Q: An arginine stands at one end of a largely hydrophobic strip on the target, an NAD(P)-binding domain-containing protein, and an 83-residue helical minibinder is modelled against that strip.

The target sequence, possibly one domain of the protein, is: MNFNEKRIIITGAAGFIGSNLTDALLEKGAEVIGVDNLFNGRLDNLEIALKNKKFEFHKGDIRDLNFLLDMFKDIDIVYHQAAFTSVPQSVKMPENCNDVNVNGVLNVLNAARRANVDKVIFASSSGYLHLSLHNSR

The starting binder is: DILLEILDKAIEAFDKTGSQAEAFQVQLDVFIAFLKEAYELLENSTDEEEKAELEKLIKSIVKANKKAFKELIKYIKEKEAQQ

Backbone model:
């Protein structure tokens, strides 16, 4: 896939994996919008990206569907990274973390469908899971 | 059975690694895989009755995942109590 001139959202962009993905996509010529609630993510991870004119950062929570609907306007690809990165907290408060991760996945999927996003990509332990929302187009 | 597939994979991961975190990640991965398949079918559907059944399927995947997660927690607690 050619990422040049694509508009991409990364949820969990301020995390370790999300920030490296951000830097890589910007290097490939994408416009990147990073979304993170900064609970575990750190803006320090985005130091290089924040100097790039093609990068924007928005603090927000993926459990807020209205926030996602606003952010997903004119977006080609969503990388949903936030659900993958909260391992230490999932050990301490597993039911709470599971509810957050489940609601986050559902909100991202529903917002992406309503905003006509082309593809949603989910991080997993075995790599990425790709969902194309335009299979019949 | 969606519940059993999610639960069995997560238990297998816990039994192999002894890690709660790994088991929870596997449970989430399997859940996302079921959702991905259901949403792909929904996106490709042109029949309103089929769409309604697929939305019902998505809700059932969510319910199965919640129940599987509660059973996984119970299993892990029982294993830790045996030490």
């Amino acid at each position: 896939m050619n990422f040049n001139e694509k508009r991409i959202i990364i949820t969990g962009a301020a995390g370790f994996i999300g920030s490296n993905l951000t830097d890589a996509l910007l290097e490939k010529g994408a416009e990147v919008i990073g979304v993170d609630n900064l609970f575990n993510g750190r803006l320090d991870n985005l130091e290089i990206a924040l100097k790039n004119k093609k990068f924007e950062f928005h603090k927000g929570d993926i459990r807020d569907l209205n926030f996602l609907l606003d952010m997903f306007k004119d977006i080609d690809i969503v990388y949903h990274q936030a659900a993958f990165t909260s391992v230490p907290q999932s050990v301490k408060m597993p039911e709470n973390c599971n509810d957050v991760n489940v609601n986050g996945v559902l909100n991202v999927l529903n917002a992406a469908r309503r905003a006509n996003v082309d593809k949603v990509i989910f991080a997993s332990s075995s790599g990425y899971l790709h969902l194309s929302l335009h299979n019949s187009r | 059975d969606i519940l059993l597939e999610i639960l069995d994979k997560a238990i297998e991961a816990f039994d192999k690694t002894g890690s709660q975190a790994e088991a929870f990640q596997v449970q989430l991965d399997v859940f996302i895989a079921f959702l991905k398949e259901a949403y792909e079918l929904l996106e490709n559907s042109t029949d309103e009755e089929e769409k309604a059944e697929l939305e019902k399927l998505i809700k059932s995947i969510v319910k199965a995942n919640k129940k599987a997660f509660k059973e996984l927690i119970k299993y892990i607690k029982e294993k830790e109590a045996q030490q």

How do they meet?

A: The binder's second helix runs along the site, and its third adds support. Every structure and binding change here is a computational prediction, not a measurement. Each mutant is made from and compared with the baseline, the best design so far.

Q: What comes of methionine in place of Gln20 and histidine in place of Ala33, both on the binder's second helix?

A: Predicted binding is about the same, so neither is kept. Met20 rests against the target's Val91, which glutamine only grazes, while His33 stays as marginal to the target's Leu129 as alanine is. Both positions appear to lie on the rim.

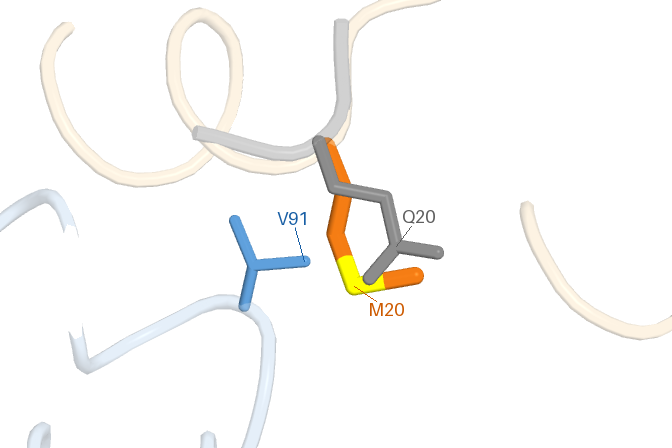
Methionine in place of Gln20 beside target Val91, with the old side chain gray, the new one orange and the target blue. Dashes in these pictures mark polar contacts in a single prediction; the text follows the consensus of the predictions, so the two can differ.

Q: And glutamine in place of Tyr39, farther along that helix?

A: That brings a large predicted loss. The tyrosine lies against the target's Leu109, Arg113 and Leu131 and hydrogen bonds to Asn110. The mutant cannot be placed reliably, but a slimmer, polar side chain probably fails to cover the surface that the ring does.

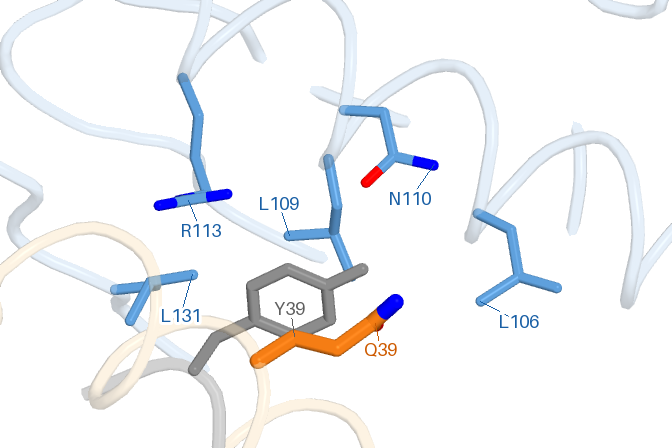
Glutamine in place of Tyr39, laid onto the earlier pose, with target Leu109, Asn110, Arg113 and Leu131.

Q: How about isoleucine in place of Leu42?

A: The predicted loss is again large. Leu42 leans on the target's Arg113 from late in the second helix. Isoleucine branches closer to the backbone and may fit less well there, though with no dependable pose, that one contact hardly explains so big an effect.

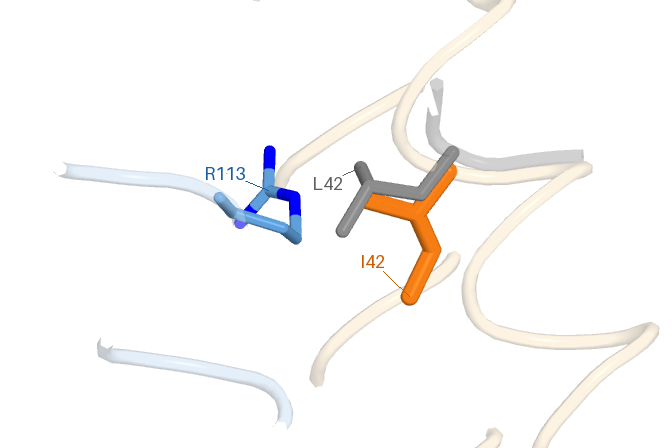
Isoleucine in place of Leu42, overlaid on the earlier pose beside target Arg113.

Q: What about glycine in place of Asp29 with aspartate in place of Asn65?

A: Together they give a predicted loss. Asp29 touches the target's Ser124 and hydrogen bonds to both the backbone and side chain of Ser125. Asn65, on the binder's third helix, only brushes target Asn98 and Val102. Glycine cannot make those bonds and may loosen the helix, but the mutant's pose is uncertain and either mutation could be responsible.

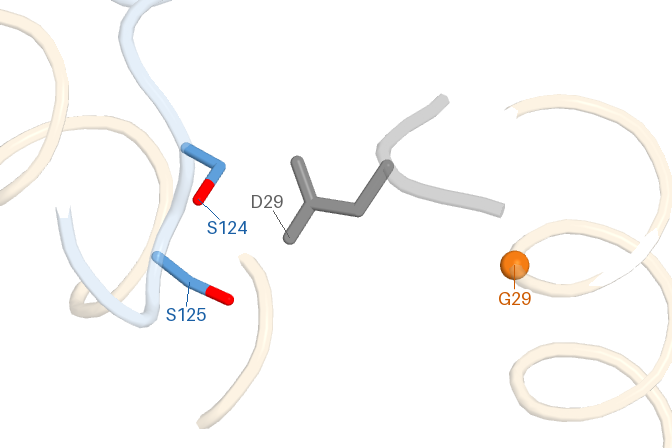
Glycine in place of Asp29, set on the earlier pose with target Ser124 and Ser125.

Q: What does phenylalanine in place of Tyr39 do?

A: It leaves predicted binding essentially unchanged, and tyrosine stays. The ring still meets the target's Leu109 and Arg113, and touches Asn110 without a hydrogen bond, though it no longer reaches Leu131. In this baseline, the ring seems to matter more than its hydroxyl.

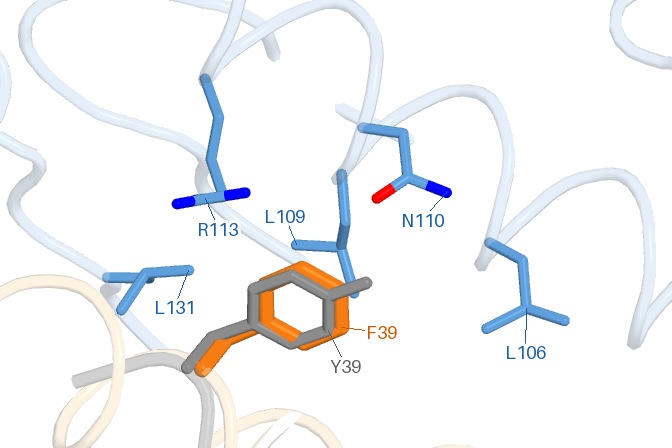
Phenylalanine in place of Tyr39 among target Leu109, Asn110, Arg113 and Leu131.

Q: And threonine in place of Phe24?

A: A large loss is predicted. Early in the second helix, Phe24 covers the target's Ser90 and Pro94, and aromatic rings pair well with proline. No trustworthy pose emerges for the mutant, but threonine is probably too short to fill that space.

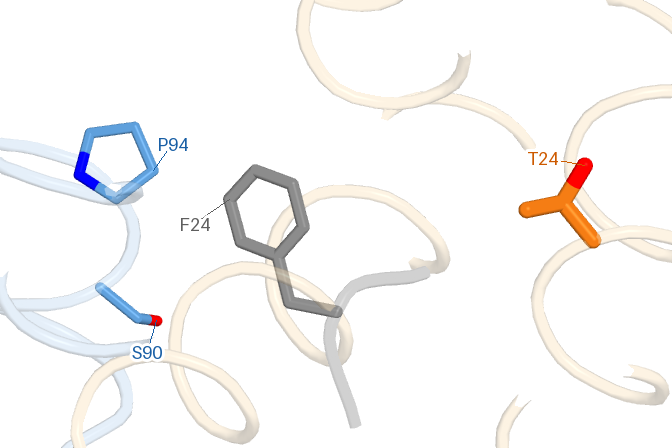
Threonine in place of Phe24, superimposed on the earlier pose near target Ser90 and Pro94.

Q: How does lysine in place of Glu43 fare?

A: It suffers a large predicted loss. Glu43 forms a salt bridge with the target's Arg113 and rests on Leu133. Lysine would bring a positive charge close to the arginine, so repulsion is a plausible cause, although the mutant's placement is unresolved.

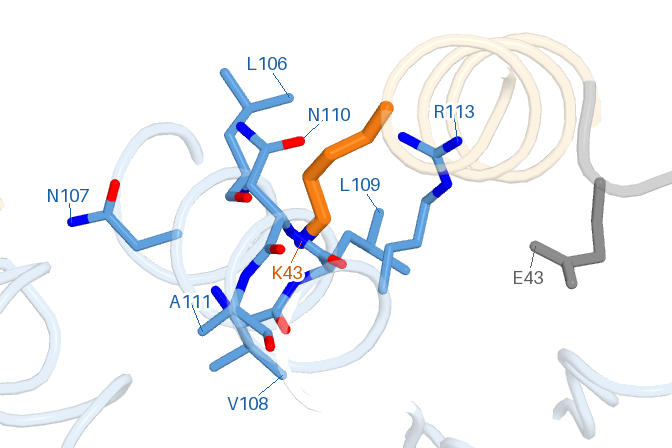
Lysine in place of Glu43, laid onto the earlier pose, with target Leu109, Asn110, Arg113 and their neighbours.

Q: What happens with tyrosine in place of Leu35?

A: This too is a large predicted loss. Leu35, midway along the second helix, nestles against the target's Leu106 and Leu109. A bulkier ring with a polar tip may crowd this cluster of leucines, but there is no reliable pose to confirm it.

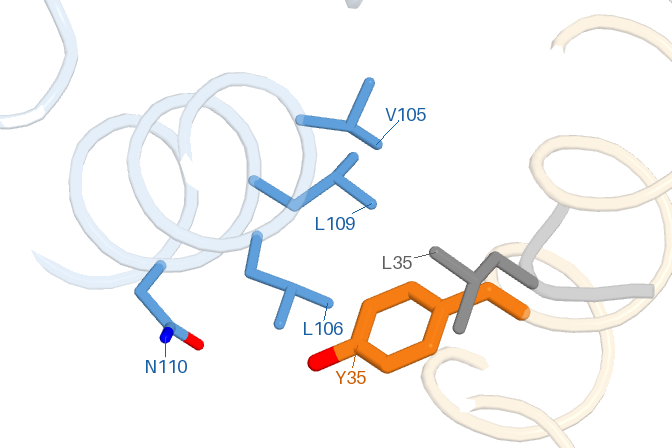
Tyrosine in place of Leu35 with target Val105, Leu106, Leu109 and Asn110.

Q: And next door, isoleucine in place of Lys36?

A: That gives a predicted gain and becomes the baseline. Lysine touches the target's His130 and Leu131, and isoleucine keeps both while adding Phe122 and Leu129. These strand residues form a mostly nonpolar patch, which likely suits a compact hydrocarbon side chain better than a flexible, charged one.

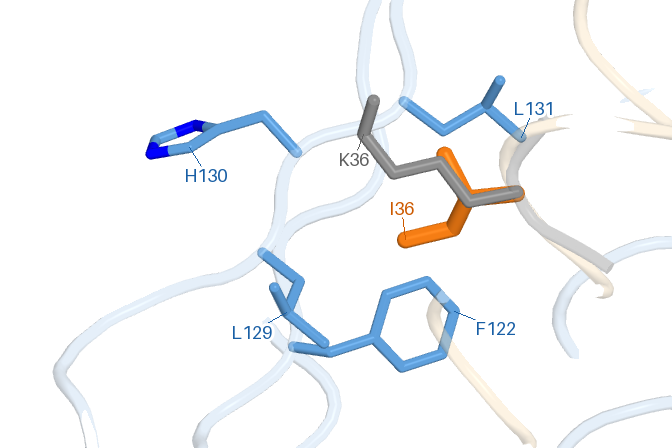
Isoleucine in place of Lys36 against target Phe122, Leu129, His130 and Leu131.

Q: From there, what about valine in place of Ile36?

A: There is no clear predicted change, so isoleucine remains. Valine holds on to the target's Phe122 and Leu131 but gives up Leu129 and His130, and the binder's Leu35 slips off target Leu109. Nonpolar contact with Phe122 and Leu131 may be most of what this position needs.

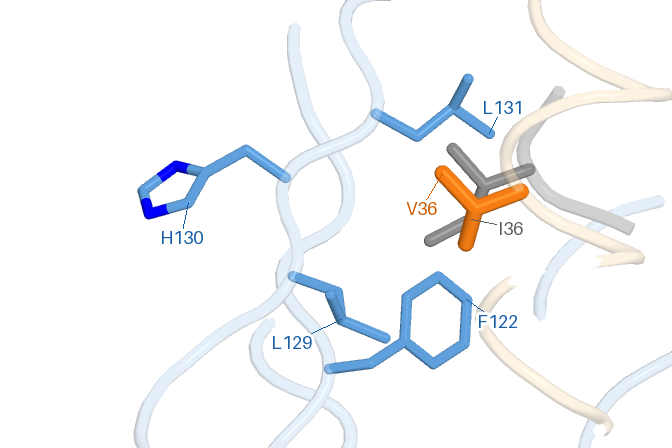
Valine in place of Ile36 with target Phe122, Leu129, His130 and Leu131.

Q: What of glutamine in place of Ile36 plus leucine in place of Glu40?

A: The pair shows a predicted loss. Gln36 hydrogen bonds to the backbone of the target's His130 and touches Leu131, but leaves Phe122 and Leu129. Leu40 only skims target Leu131, where glutamate sits more closely, and Ser132. The binder's Tyr39 also loses Leu131, while its Phe24 gains contact with target Pro94 and its Gln27 bonds to target Asn98. The additions seem not to repay the lost nonpolar cover, though the two mutations are not separated.

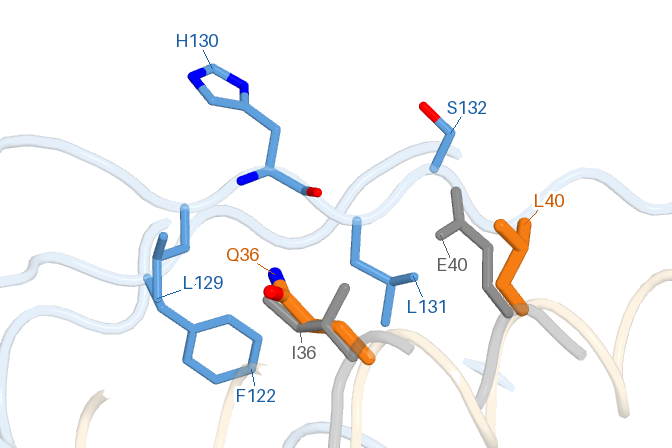
Glutamine in place of Ile36 and leucine in place of Glu40, with target Phe122 and Leu129 through Ser132.

Q: And lysine in place of Glu22?

A: Predicted binding holds level, and the baseline stands. Glu22, early in the second helix, scarcely reaches the target's Ser125, and lysine finds no lasting partner. Reversing a charge probably matters little so far out on the edge.

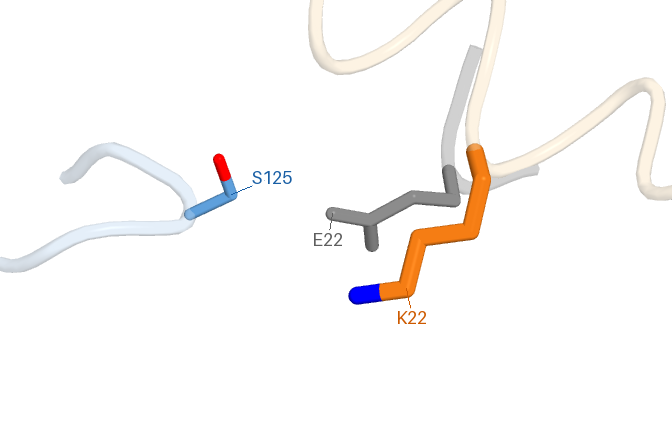
Lysine in place of Glu22, shown with target Ser125.

Q: What does phenylalanine in place of Glu40 bring?

A: Neither a gain nor a loss is predicted, and it is not kept. Both side chains lie on the target's Leu131. The binder's Tyr39 loses its own contact with that leucine, while its Gln27 gains a hydrogen bond to target Asn98, so the changes may simply offset each other.

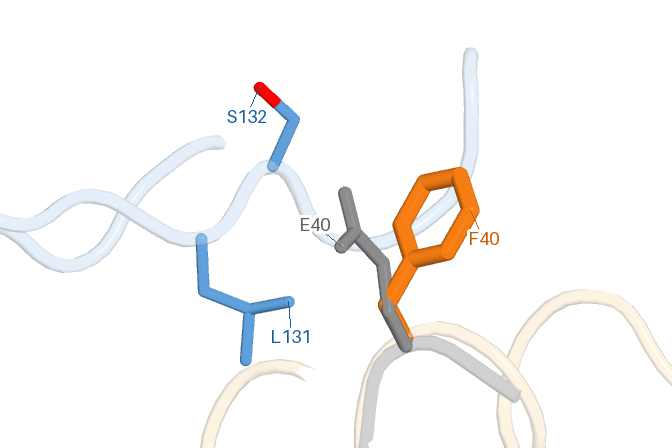
Phenylalanine in place of Glu40 near target Leu131 and Ser132.

Q: How about lysine in place of Gln27 with methionine in place of Asn65?

A: The result is a large predicted loss. From the second and third helices, both original residues lightly touch the target's Asn98, and binder Asn65 also grazes target Val102. The mutant has no convincing pose, and such faint contacts do not explain the loss.

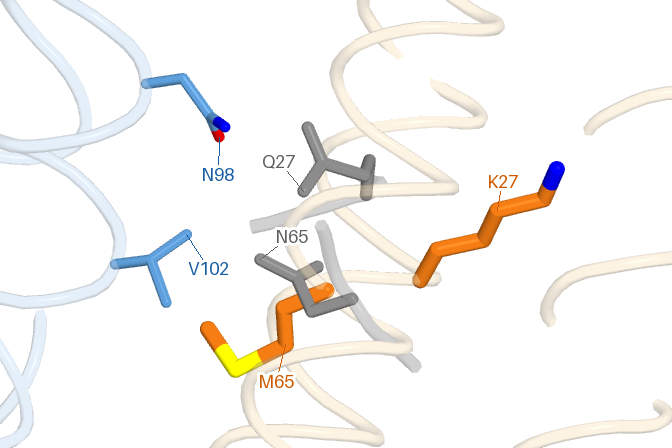
Lysine in place of Gln27 and methionine in place of Asn65, with target Asn98 and Val102.

Q: And glutamine in place of Ala21 with tyrosine in place of Phe24?

A: This mutant makes a large predicted gain, and both mutations join Ile36 in the baseline. Alanine hardly reaches the target's Val87, whereas Gln21 hydrogen bonds to its backbone and fits against Ser86 and Val91. Tyr24 covers target Ser90 and Pro94, where the previous baseline's phenylalanine holds only Ser90. The binder's Gln25 now touches and bonds to target Thr85, and its Ile73 reaches target Glu95. Polar side chains appear to fasten this end of the helix to the target's loop, but neither mutation can be credited alone.

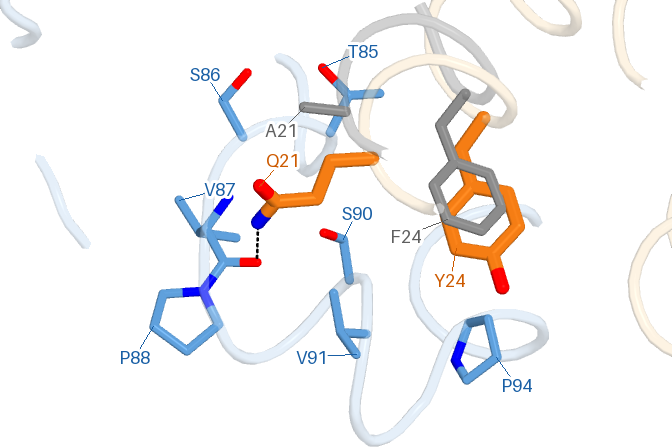
Glutamine in place of Ala21 and tyrosine in place of Phe24, with target Thr85, Ser86, Val87, Ser90, Val91 and Pro94.

Q: What follows from proline in place of Ile36 and threonine in place of Tyr39?

A: A large predicted loss follows. Ile36 covers the target's strand patch around Phe122, while Tyr39 lies on target Leu109 and Arg113 and bonds to Asn110. Proline tends to break helices and threonine removes the ring, so both could contribute, though the mutant's arrangement is uncertain.

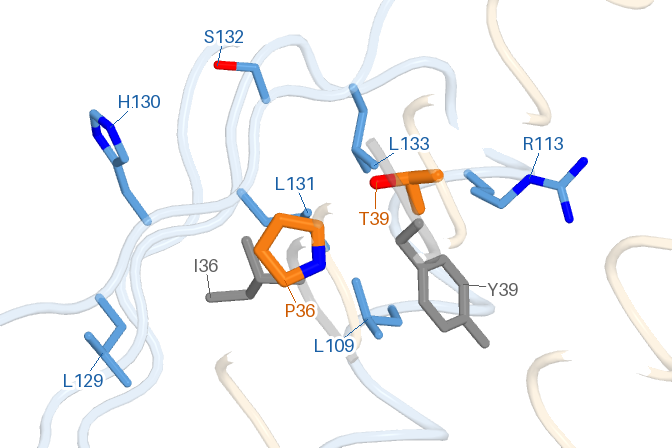
Proline in place of Ile36 and threonine in place of Tyr39, with target Leu109, Arg113 and Leu129 through Leu133.

Q: What does phenylalanine in place of Tyr39 do on this baseline?

A: Here it produces a predicted loss. The ring keeps the target's Leu109 and Arg113, with simple contact replacing the bond to Asn110. Far along the helix, the binder's Gln21 also loses its bond to target Val87. Since the same mutation is neutral in the starting design, the hydroxyl's value seems to depend on context, perhaps by steadying this particular pose.

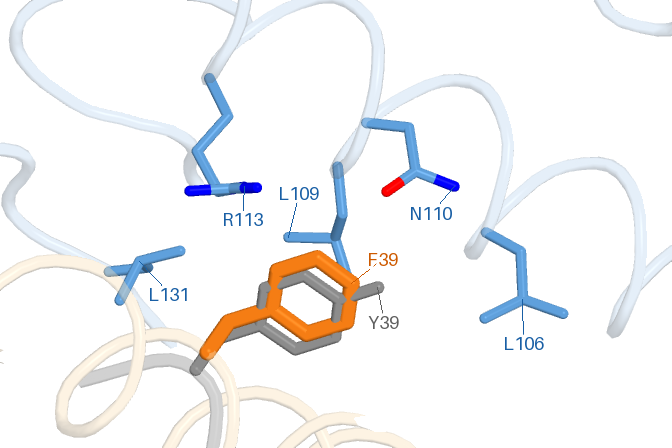
Phenylalanine in place of Tyr39 beside target Leu106, Leu109, Asn110, Arg113 and Leu131.

Q: And isoleucine in place of Gln25 with aspartate in place of Leu42?

A: They cause a large predicted loss. Ile25 meets the target's Phe84 instead of bonding to Thr85, and the binder's Gln21 loses its hold on target Ser86 and Val87. Asp42 trades leucine's packing on target Arg113 for a salt bridge. That bridge evidently does not compensate, though each mutation's share is unknown.

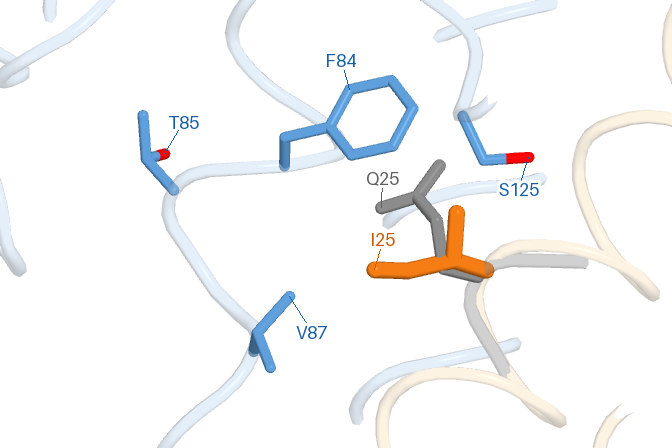
Isoleucine in place of Gln25 with target Phe84, Thr85, Val87 and Ser125.

Q: What about aspartate in place of Glu43?

A: The prediction barely moves, so glutamate stays. Asp43 drops the salt bridge to the target's Arg113 but keeps Leu133, hydrogen bonds to the backbone of His134, and bonds through its own backbone to Asn135. The bridge therefore looks replaceable, at least when the negative charge remains and finds other partners.

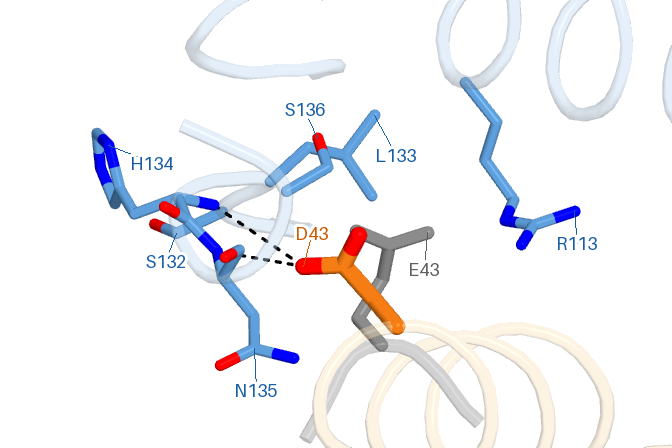
Aspartate in place of Glu43 with target Arg113, Leu133, His134 and Asn135.

Q: Which design is best overall?

A: The one with glutamine in place of Ala21, tyrosine in place of Phe24 and isoleucine in place of Lys36. It shows a large predicted gain over the start, with a confidently modelled interface.

Its sequence is: DILLEILDKAIEAFDKTGSQQEAYQVQLDVFIAFLIEAYELLENSTDEEEKAELEKLIKSIVKANKKAFKELIKYIKEKEAQQ

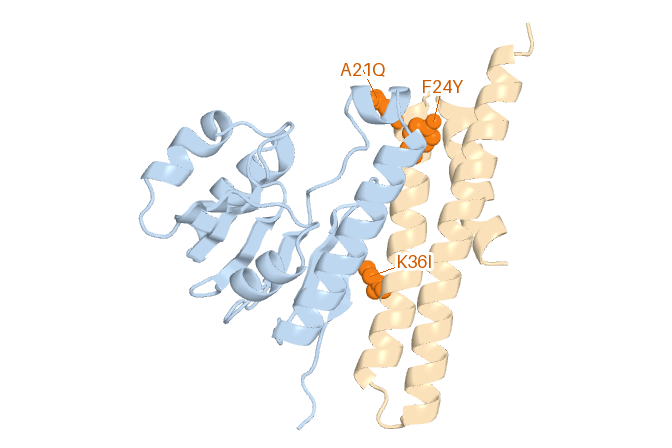
The whole final complex, with the target pale blue, the binder pale orange and the side chains that differ from the start as orange spheres.

Q: So what does this target want from a binder?

A: The predictions favor a helix with a hydrophobic middle and polar anchors. The binder's Leu28, Phe31, Ile32 and Leu35 line the target's helix from Asn101 to Leu109, backed by Val62, Phe69 and Ile73 on the binder's third helix, although of these only Leu35 is varied. Binder position 36 does best with isoleucine or valine against the target's Phe122 and Leu131.

At one end, the favored binder combines glutamines at 21 and 25, bonding to the target's loop, with an aromatic ring at 24, and keeps Asp29 for target Ser125. At the other, it surrounds target Arg113 with tyrosine at 39, leucine at 42 and an acidic residue at 43. Binder positions 20, 22, 33 and 40 appear more tolerant.

The predictions argue against stripping the rings from binder positions 24 or 39, putting tyrosine at 35, reshaping Leu42, or placing a positive charge at 43. Paired mutations also suggest avoiding glycine or proline within the binding helix, and caution against assuming that lightly touching positions such as 27 and 65 are free to change.